# Mutating a Minibinder Against a SpoU-Type Methyltransferase

The starting design is a 77-residue minibinder whose three helices sit against a bacterial SpoU-type tRNA/rRNA methyltransferase domain protein. All structures and outcomes here are computed by a model, and real binding may differ.

Target sequence: MNNSPLPKIKRYSKKDGHSYSFGVFPTVDLINKKREHILQVLFHPGLKDTDGVSDLKNLCAKYQIPALYSIAAIEKIAKKENTYAVGVFKKYDVPIRKDQNHVVLVNPSNMGNMGTIIRNMVGFNFYDLAIIGPGADIFDPKVVRSSMGAFFRIRFQYFKSIDEYTSVHKNNIYPFMLDGDKELLLTKFKKPFSMVFGNEGEGLPAYYKKLGQSVYIKHSTKIDSLNLATSVGVGLYIAFDRR

Starting binder: NEKLDEEIARLAQRLLELQMRNKDAENNPELKKLQKMYAEAFKRKMDAVKRGDEEAAEKFRKQMIAILKQQIEILEQ

Binder helix 1 runs from the target's Gln64, past Ala61 and Asn58, to a strand carrying Ala67, Leu68 and Tyr69. Glu26, in the following binder loop, meets target residues 70 to 72. Helix 2 covers the target's Gln64–Pro66 loop and reaches its Pro5 and Leu6, while helix 3 contributes Met64. Each mutant is built from the running best and compared with it.

## 1. Y38M+A39G

In binder helix 2, Tyr38 hydrogen-bonds to the backbone of target Gln64 and rests on Pro66, while Ala39 touches Leu6 and Pro66. Per the model, Y38M+A39G probably lowers affinity sharply. No reliable pose emerges. Methionine lacks the hydroxyl and glycine destabilizes helices, so either could be responsible.

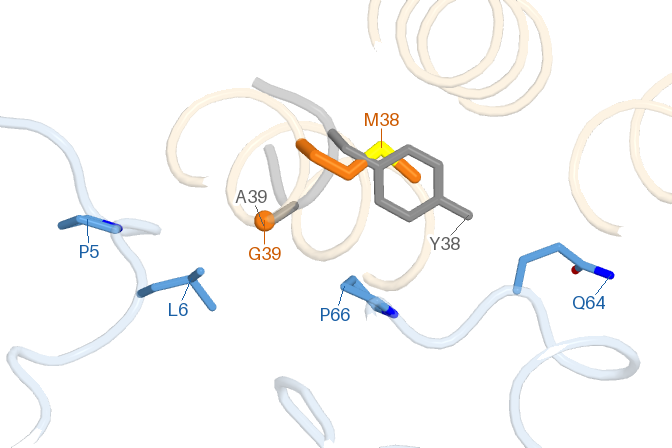
Y38M+A39G beside target Pro5, Leu6, Gln64 and Pro66, with old side chains gray, new ones orange and target residues blue. Throughout, dashed lines are the polar contacts of just the one model drawn; only those that persist from model to model count as bonds in the text.

## 2. L16I+Q19F

In helix 1, Leu16 nestles against the target's Phe43, Ala67, Leu68 and Tyr69. Gln19 touches the last two and hydrogen-bonds to the Tyr69 backbone. Owing to L16I+Q19F, the complex is predicted to weaken. Ile16 reaches only target Lys57 and Tyr69, and Phe19 keeps only nonpolar contact with Tyr69. Isoleucine's branching may fit the strand poorly, and phenylalanine cannot replace the hydrogen bond.

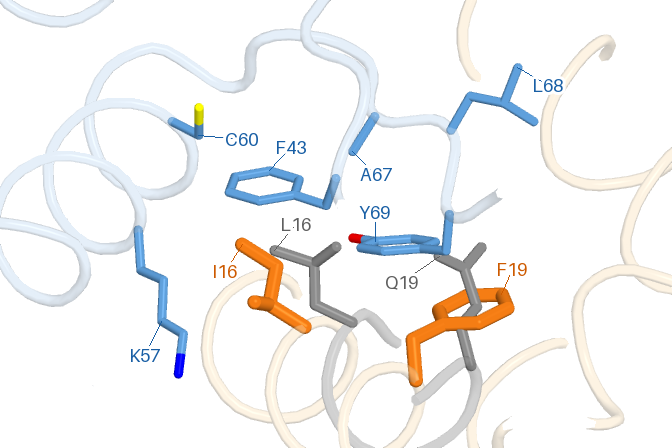
L16I+Q19F beside target Phe43, Lys57 and Ala67 to Tyr69.

## 3. M64I

The binder's Met64, in helix 3, lies against the target's Gln64. With M64I present, the binder's hold is expected to loosen greatly. The model cannot place this mutant with confidence. A short, branched side chain may fit badly where flexible methionine sits.

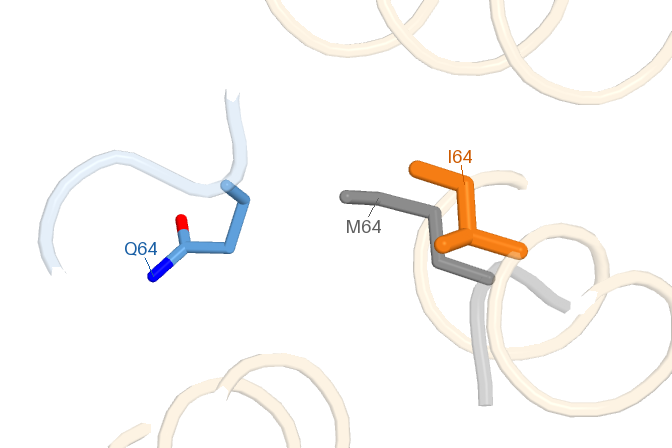
Binder mutation M64I beside target Gln64.

## 4. A9L+M64L

Ala9 in helix 1 touches target Ala61, and Met64 touches target Gln64. Per the model, A9L+M64L probably lowers affinity. Both leucines keep those partners, but binder Asp5 loses its hydrogen bond to Gln64, and Gln13 no longer packs against Ala61. Extra bulk at position 9 may nudge helix 1 away, though M64L could also contribute.

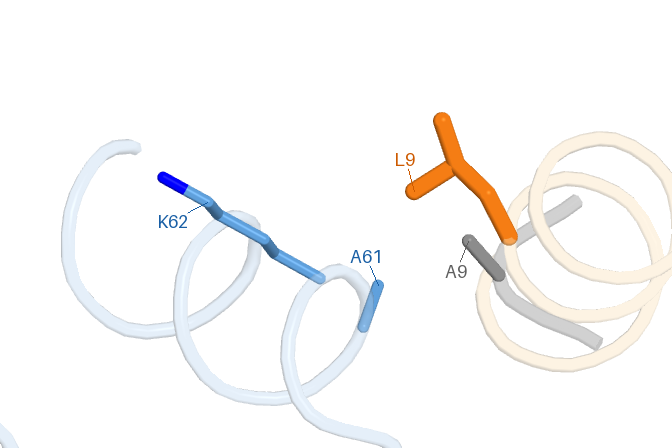
A9L beside target Ala61 and Lys62.

## 5. F42Q+M46K

In helix 2, Phe42 covers the target's Gln64, Ile65 and Pro66, whereas Met46 only grazes its Glu36. Owing to F42Q+M46K, the modelled complex weakens severely. It has no dependable pose. Losing the ring over the target loop is a plausible cause, but the new lysine is not tested alone.

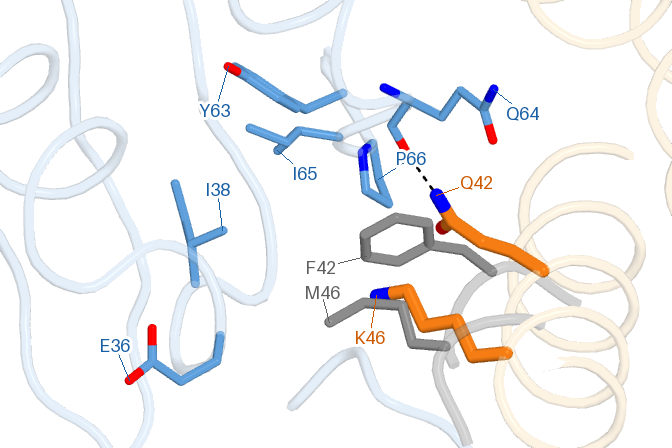
F42Q+M46K beside target Glu36, Ile38 and Tyr63 to Pro66.

## 6. L16I+Y38F

Binder Leu16 sits on target Phe43 and the strand, and Tyr38 bonds to the target's Gln64 backbone. With L16I+Y38F, the predicted hold loosens drastically. The binding arrangement becomes uncertain. Phenylalanine removes only a hydroxyl, suggesting that its bond matters, but L16I, shared with mutant 2, may also be to blame.

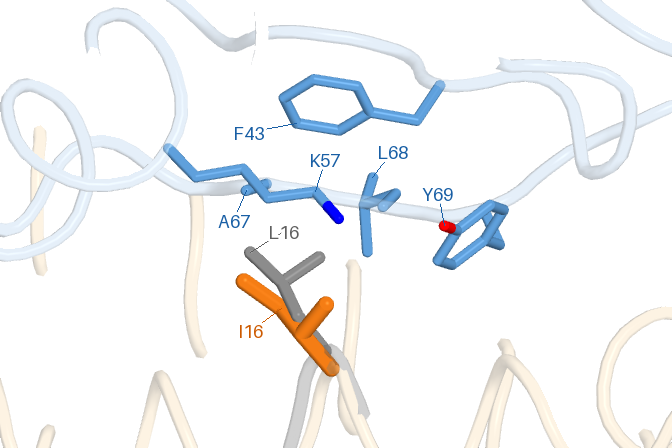
L16I beside target Phe43, Lys57 and Ala67 to Tyr69.

## 7. E26V+F42Y

The binder's Glu26 hydrogen-bonds to target Ser70 and the backbone of Ile71 and Ala72, while Phe42 covers the Gln64–Pro66 loop. The model suggests that E26V+F42Y lowers affinity. Tyr42 keeps the ring's contacts, but Val26 merely touches Tyr69. Binder Lys23 picks up target Pro45, while Leu16 leaves Phe43 and Leu68. The missing carboxylate, well suited to backbone NH groups, is the likelier cause.

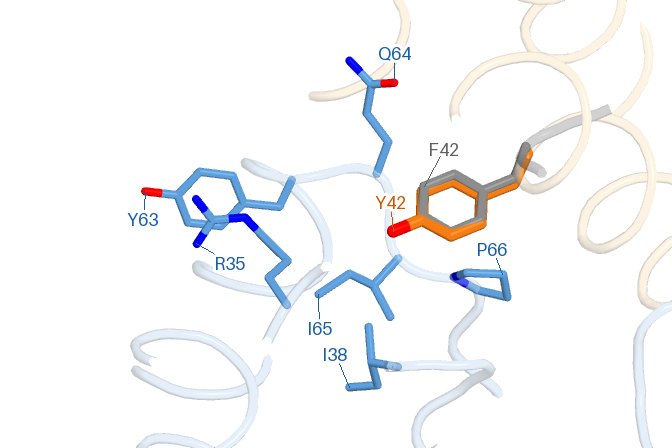
F42Y beside target Arg35, Ile38 and Tyr63 to Pro66.

## 8. F42V+M64R

Binder Phe42 and Met64 both lean on the target's Gln64. Owing to F42V+M64R, the complex is expected to weaken greatly. No convincing pose is found. Valine is probably too small to cover the loop, and arginine brings charge to a packing position, but their effects cannot be separated.

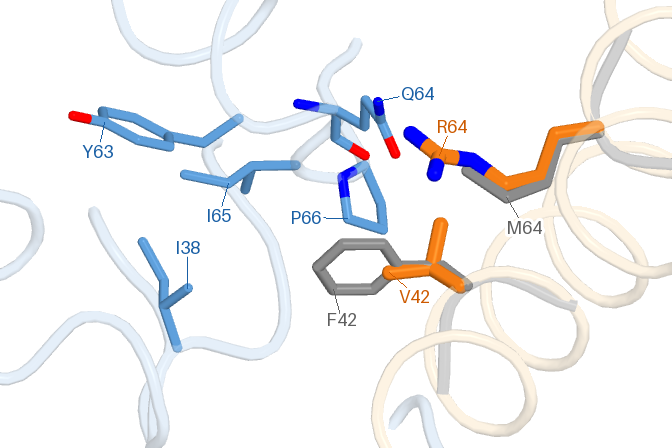
F42V+M64R laid onto the earlier design's pose, beside target Ile38 and Tyr63 to Pro66.

## 9. N27G+K36D

Asn27, in the binder's loop, has no lasting target contact, and Lys36 in helix 2 just brushes target Ser4 and Leu6. Provided N27G+K36D is present, the hold is predicted to tighten. Asp36 rests against Ser4 and hydrogen-bonds to it, a natural pairing for a short carboxylate. Gly27 stays off the target but may ease the loop's turn, so the credit is uncertain. This mutant becomes the running best.

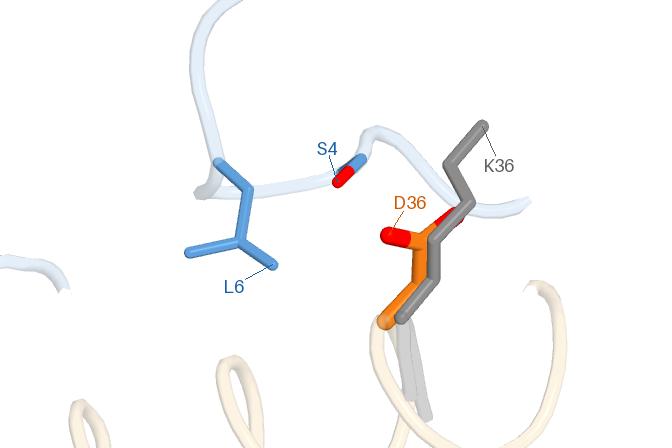
K36D beside target Ser4 and Leu6.

## 10. E40V

Glu40 in helix 2 rests on the target's Pro5. Per the model, E40V probably leaves affinity about the same. Val40 touches Ser4 instead, apparently trading one peripheral contact for another with no need for the charge. Glu40 is retained.

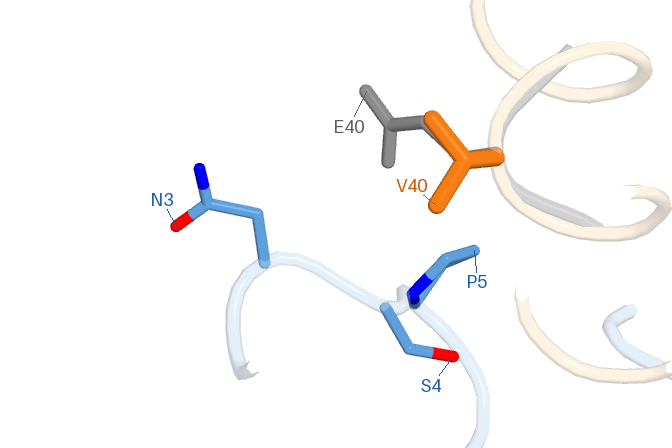
E40V beside target Asn3, Ser4 and Pro5.

## 11. M20K

Met20 in helix 1 lies against the target's Tyr69. Owing to M20K, the predicted complex strengthens. Lys20 keeps that contact and adds a salt bridge to target Asp49. Lysine suits the site because its hydrocarbon stem can pack while its tip pairs with an acid, a gain that seems to outweigh repulsion from nearby target Lys57. M20K joins the running best.

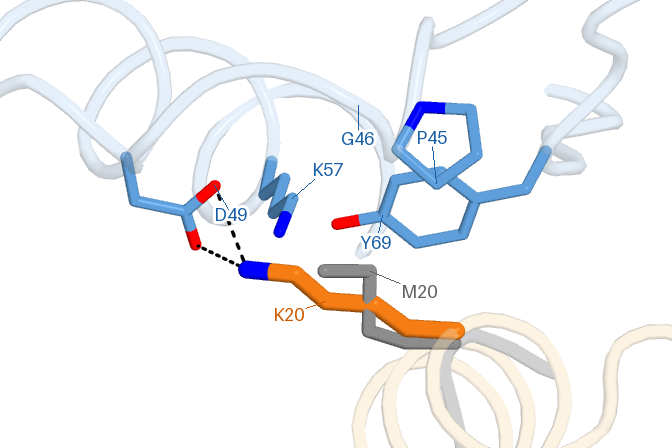
M20K beside target Asp49, Lys57 and Tyr69.

## 12. Q19V+F42T

Binder Gln19 touches target Leu68 and bonds to the Tyr69 backbone, while Phe42 spans the Gln64–Pro66 loop. With Q19V+F42T, the hold is expected to loosen severely. The model settles on no clear pose. Both replacements are short and branched, and probably sacrifice a hydrogen bond and a broad packing surface together.

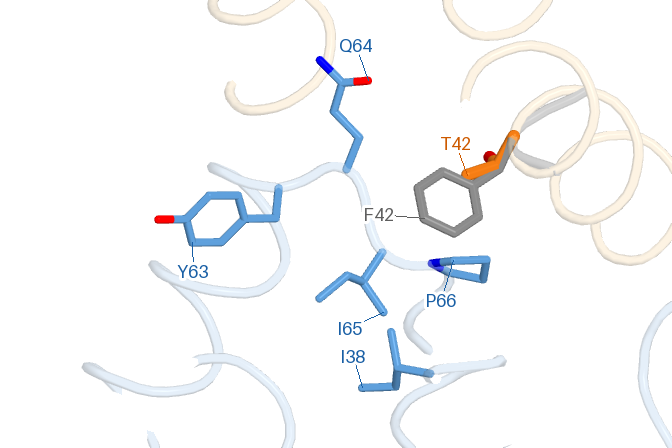
F42T laid onto the earlier design's pose, beside target Ile38 and Tyr63 to Pro66.

## 13. L16Q+K45Y

Binder Leu16 now touches target Lys57 as well as Phe43 and the strand, and Lys45 in helix 2 hydrogen-bonds to target Gln64. Per the model, L16Q+K45Y probably changes affinity little. The binder docks differently, however: Gln16 bonds to the backbone of target Arg35 and touches Glu36, while Tyr45 bonds to the Ala67 backbone. The tie therefore does not show that the original interface tolerates these residues. Neither mutation is kept.

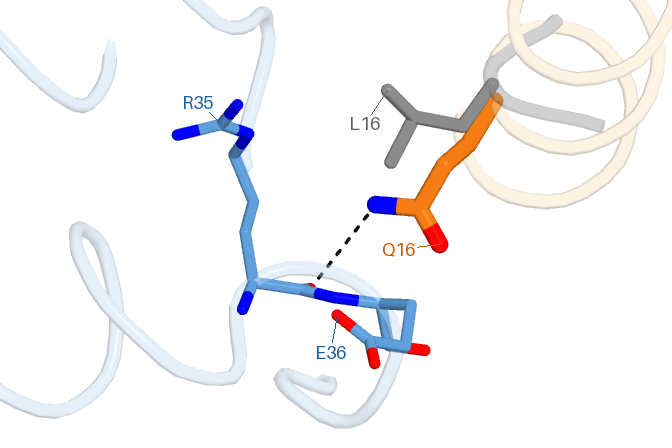
L16Q beside target Arg35 and Glu36, with the old binder laid onto the mutant's pose.

## 14. D5A+Q13Y

In helix 1, Asp5 hydrogen-bonds to target Gln64, and Gln13 bonds to Asn58 while touching Ala61. Owing to D5A+Q13Y, the computed complex weakens greatly. The binder shifts, leaving Ala5 grazing target Leu6 and Tyr13 against Pro5. The two lost bonds may have helped keep helix 1 in register.

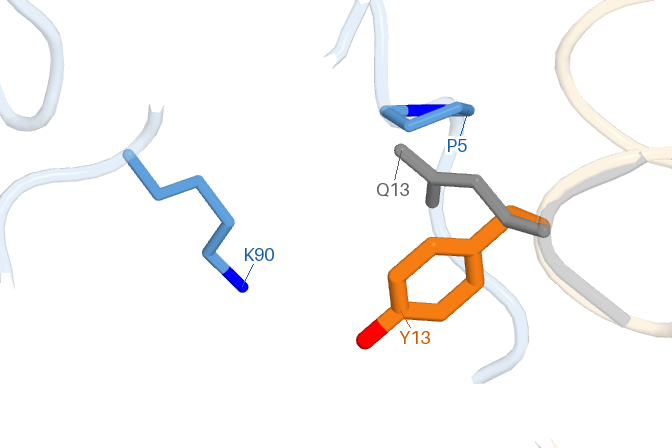
Q13Y beside target Pro5 and Lys90, with the old binder laid onto the mutant's pose.

## 15. M64Q

Binder Met64 still rests on target Gln64. Provided M64Q is present, the predicted hold stays about as firm. The pose changes, though, and the new glutamine has no stable target partner. The contacts do not explain the tie, and Met64 stays.

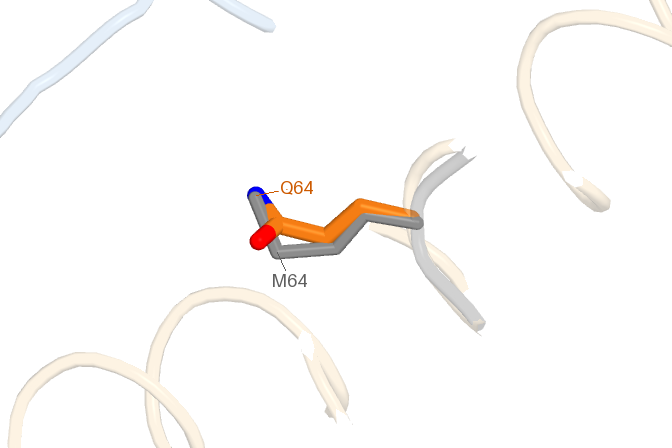
M64Q with the old binder laid onto the mutant's pose and no target residue near enough to draw.

## 16. M64W

A large ring now replaces the binder methionine that touches target Gln64. According to the model, M64W probably lowers affinity steeply. The binder adopts another pose, in which Trp64 makes no consistent target contact. The ring may be too bulky for the original arrangement.

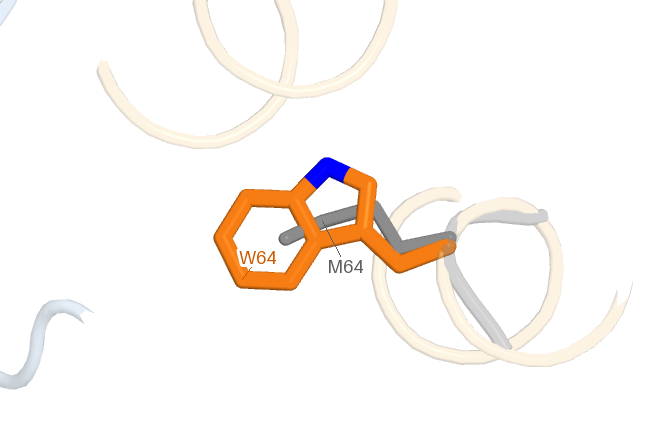
M64W with the old binder laid onto the mutant's pose and no target residue within drawing range.

## 17. A12I+F42Y

Ala12 in helix 1 has no regular target contact, and Phe42 covers the Gln64–Pro66 loop. Owing to A12I+F42Y, the complex is predicted to strengthen. Ile12 reaches target Ala61 and Gln64, Tyr42 preserves the ring's contacts, and binder Gln19 regains packing against Tyr69. Isoleucine plausibly fills a gap that alanine leaves, although neither mutation is tested alone. Both enter the running best.

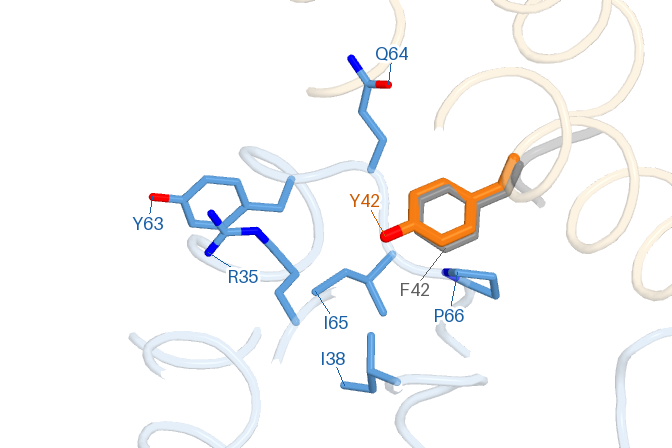
F42Y beside target Arg35, Ile38 and Tyr63 to Pro66.

## 18. D5L+I12Y

Binder Asp5 hydrogen-bonds to target Gln64, and Ile12 sits against Ala61 and Gln64. With D5L+I12Y, the hold is expected to loosen greatly. Leu5 hardly reaches Gln64. Tyr12 touches target Cys60, Ala61, Ile65 and Ala67 and bonds to the backbone of the last two, but binder Leu16 loses Phe43 and Leu68, and Gln19 loses its Tyr69 packing. The ring may prop helix 1 off the strand, compounding the lost Asp5 bond.

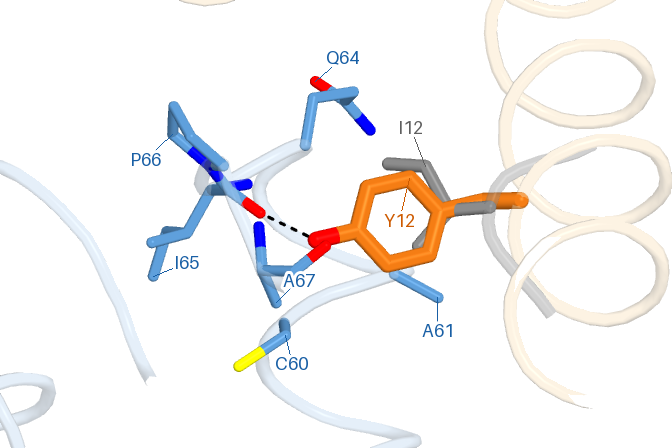
I12Y beside target Cys60, Ala61 and Gln64 to Ala67.

## The Final Design

The best design overall is mutant 17, which carries A12I+M20K+N27G+K36D+F42Y. Its interface is modelled with confidence, and its predicted binding is far better than the starting design's.

Final binder: NEKLDEEIARLIQRLLELQKRNKDAEGNPELKKLQDMYAEAYKRKMDAVKRGDEEAAEKFRKQMIAILKQQIEILEQ

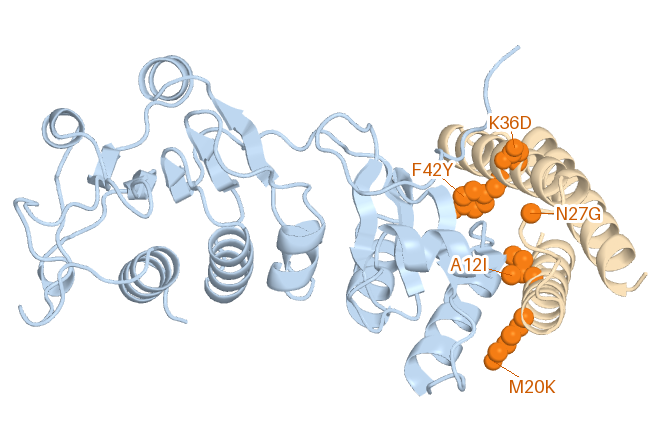
The final complex, with the target pale blue, the binder pale orange and side chains that differ from the start as orange spheres.

## What the Target Wants

Around the target's Gln64–Pro66 loop, the predictions favor phenylalanine or tyrosine at binder position 42, with Tyr38, Asp5 and Lys45 supplying hydrogen bonds to Gln64. Methionine is the safest choice at binder position 64, since its only replacement to break even changes the pose.

Along helix 1, they favor a small residue at 9 and a medium hydrophobic one at 12 against target Ala61, Gln13 beside Asn58, leucine at 16 over Phe43 and the strand, and Gln19 bonding to the Tyr69 backbone. At the edges they favor polar partners: Lys20 for target Asp49, Glu26 for residues 70 to 72, and Asp36, introduced with Gly27, for Ser4. Position 40 accepts either glutamate or valine.

The predictions argue against removing these hydrogen bonds, shrinking the ring at 42, placing isoleucine at 16 or 64, or adding large rings at 12, 13 or 64. Most of this evidence comes from paired mutations, so the preferences for Lys20 and Met64, which are tested singly, are the most directly supported.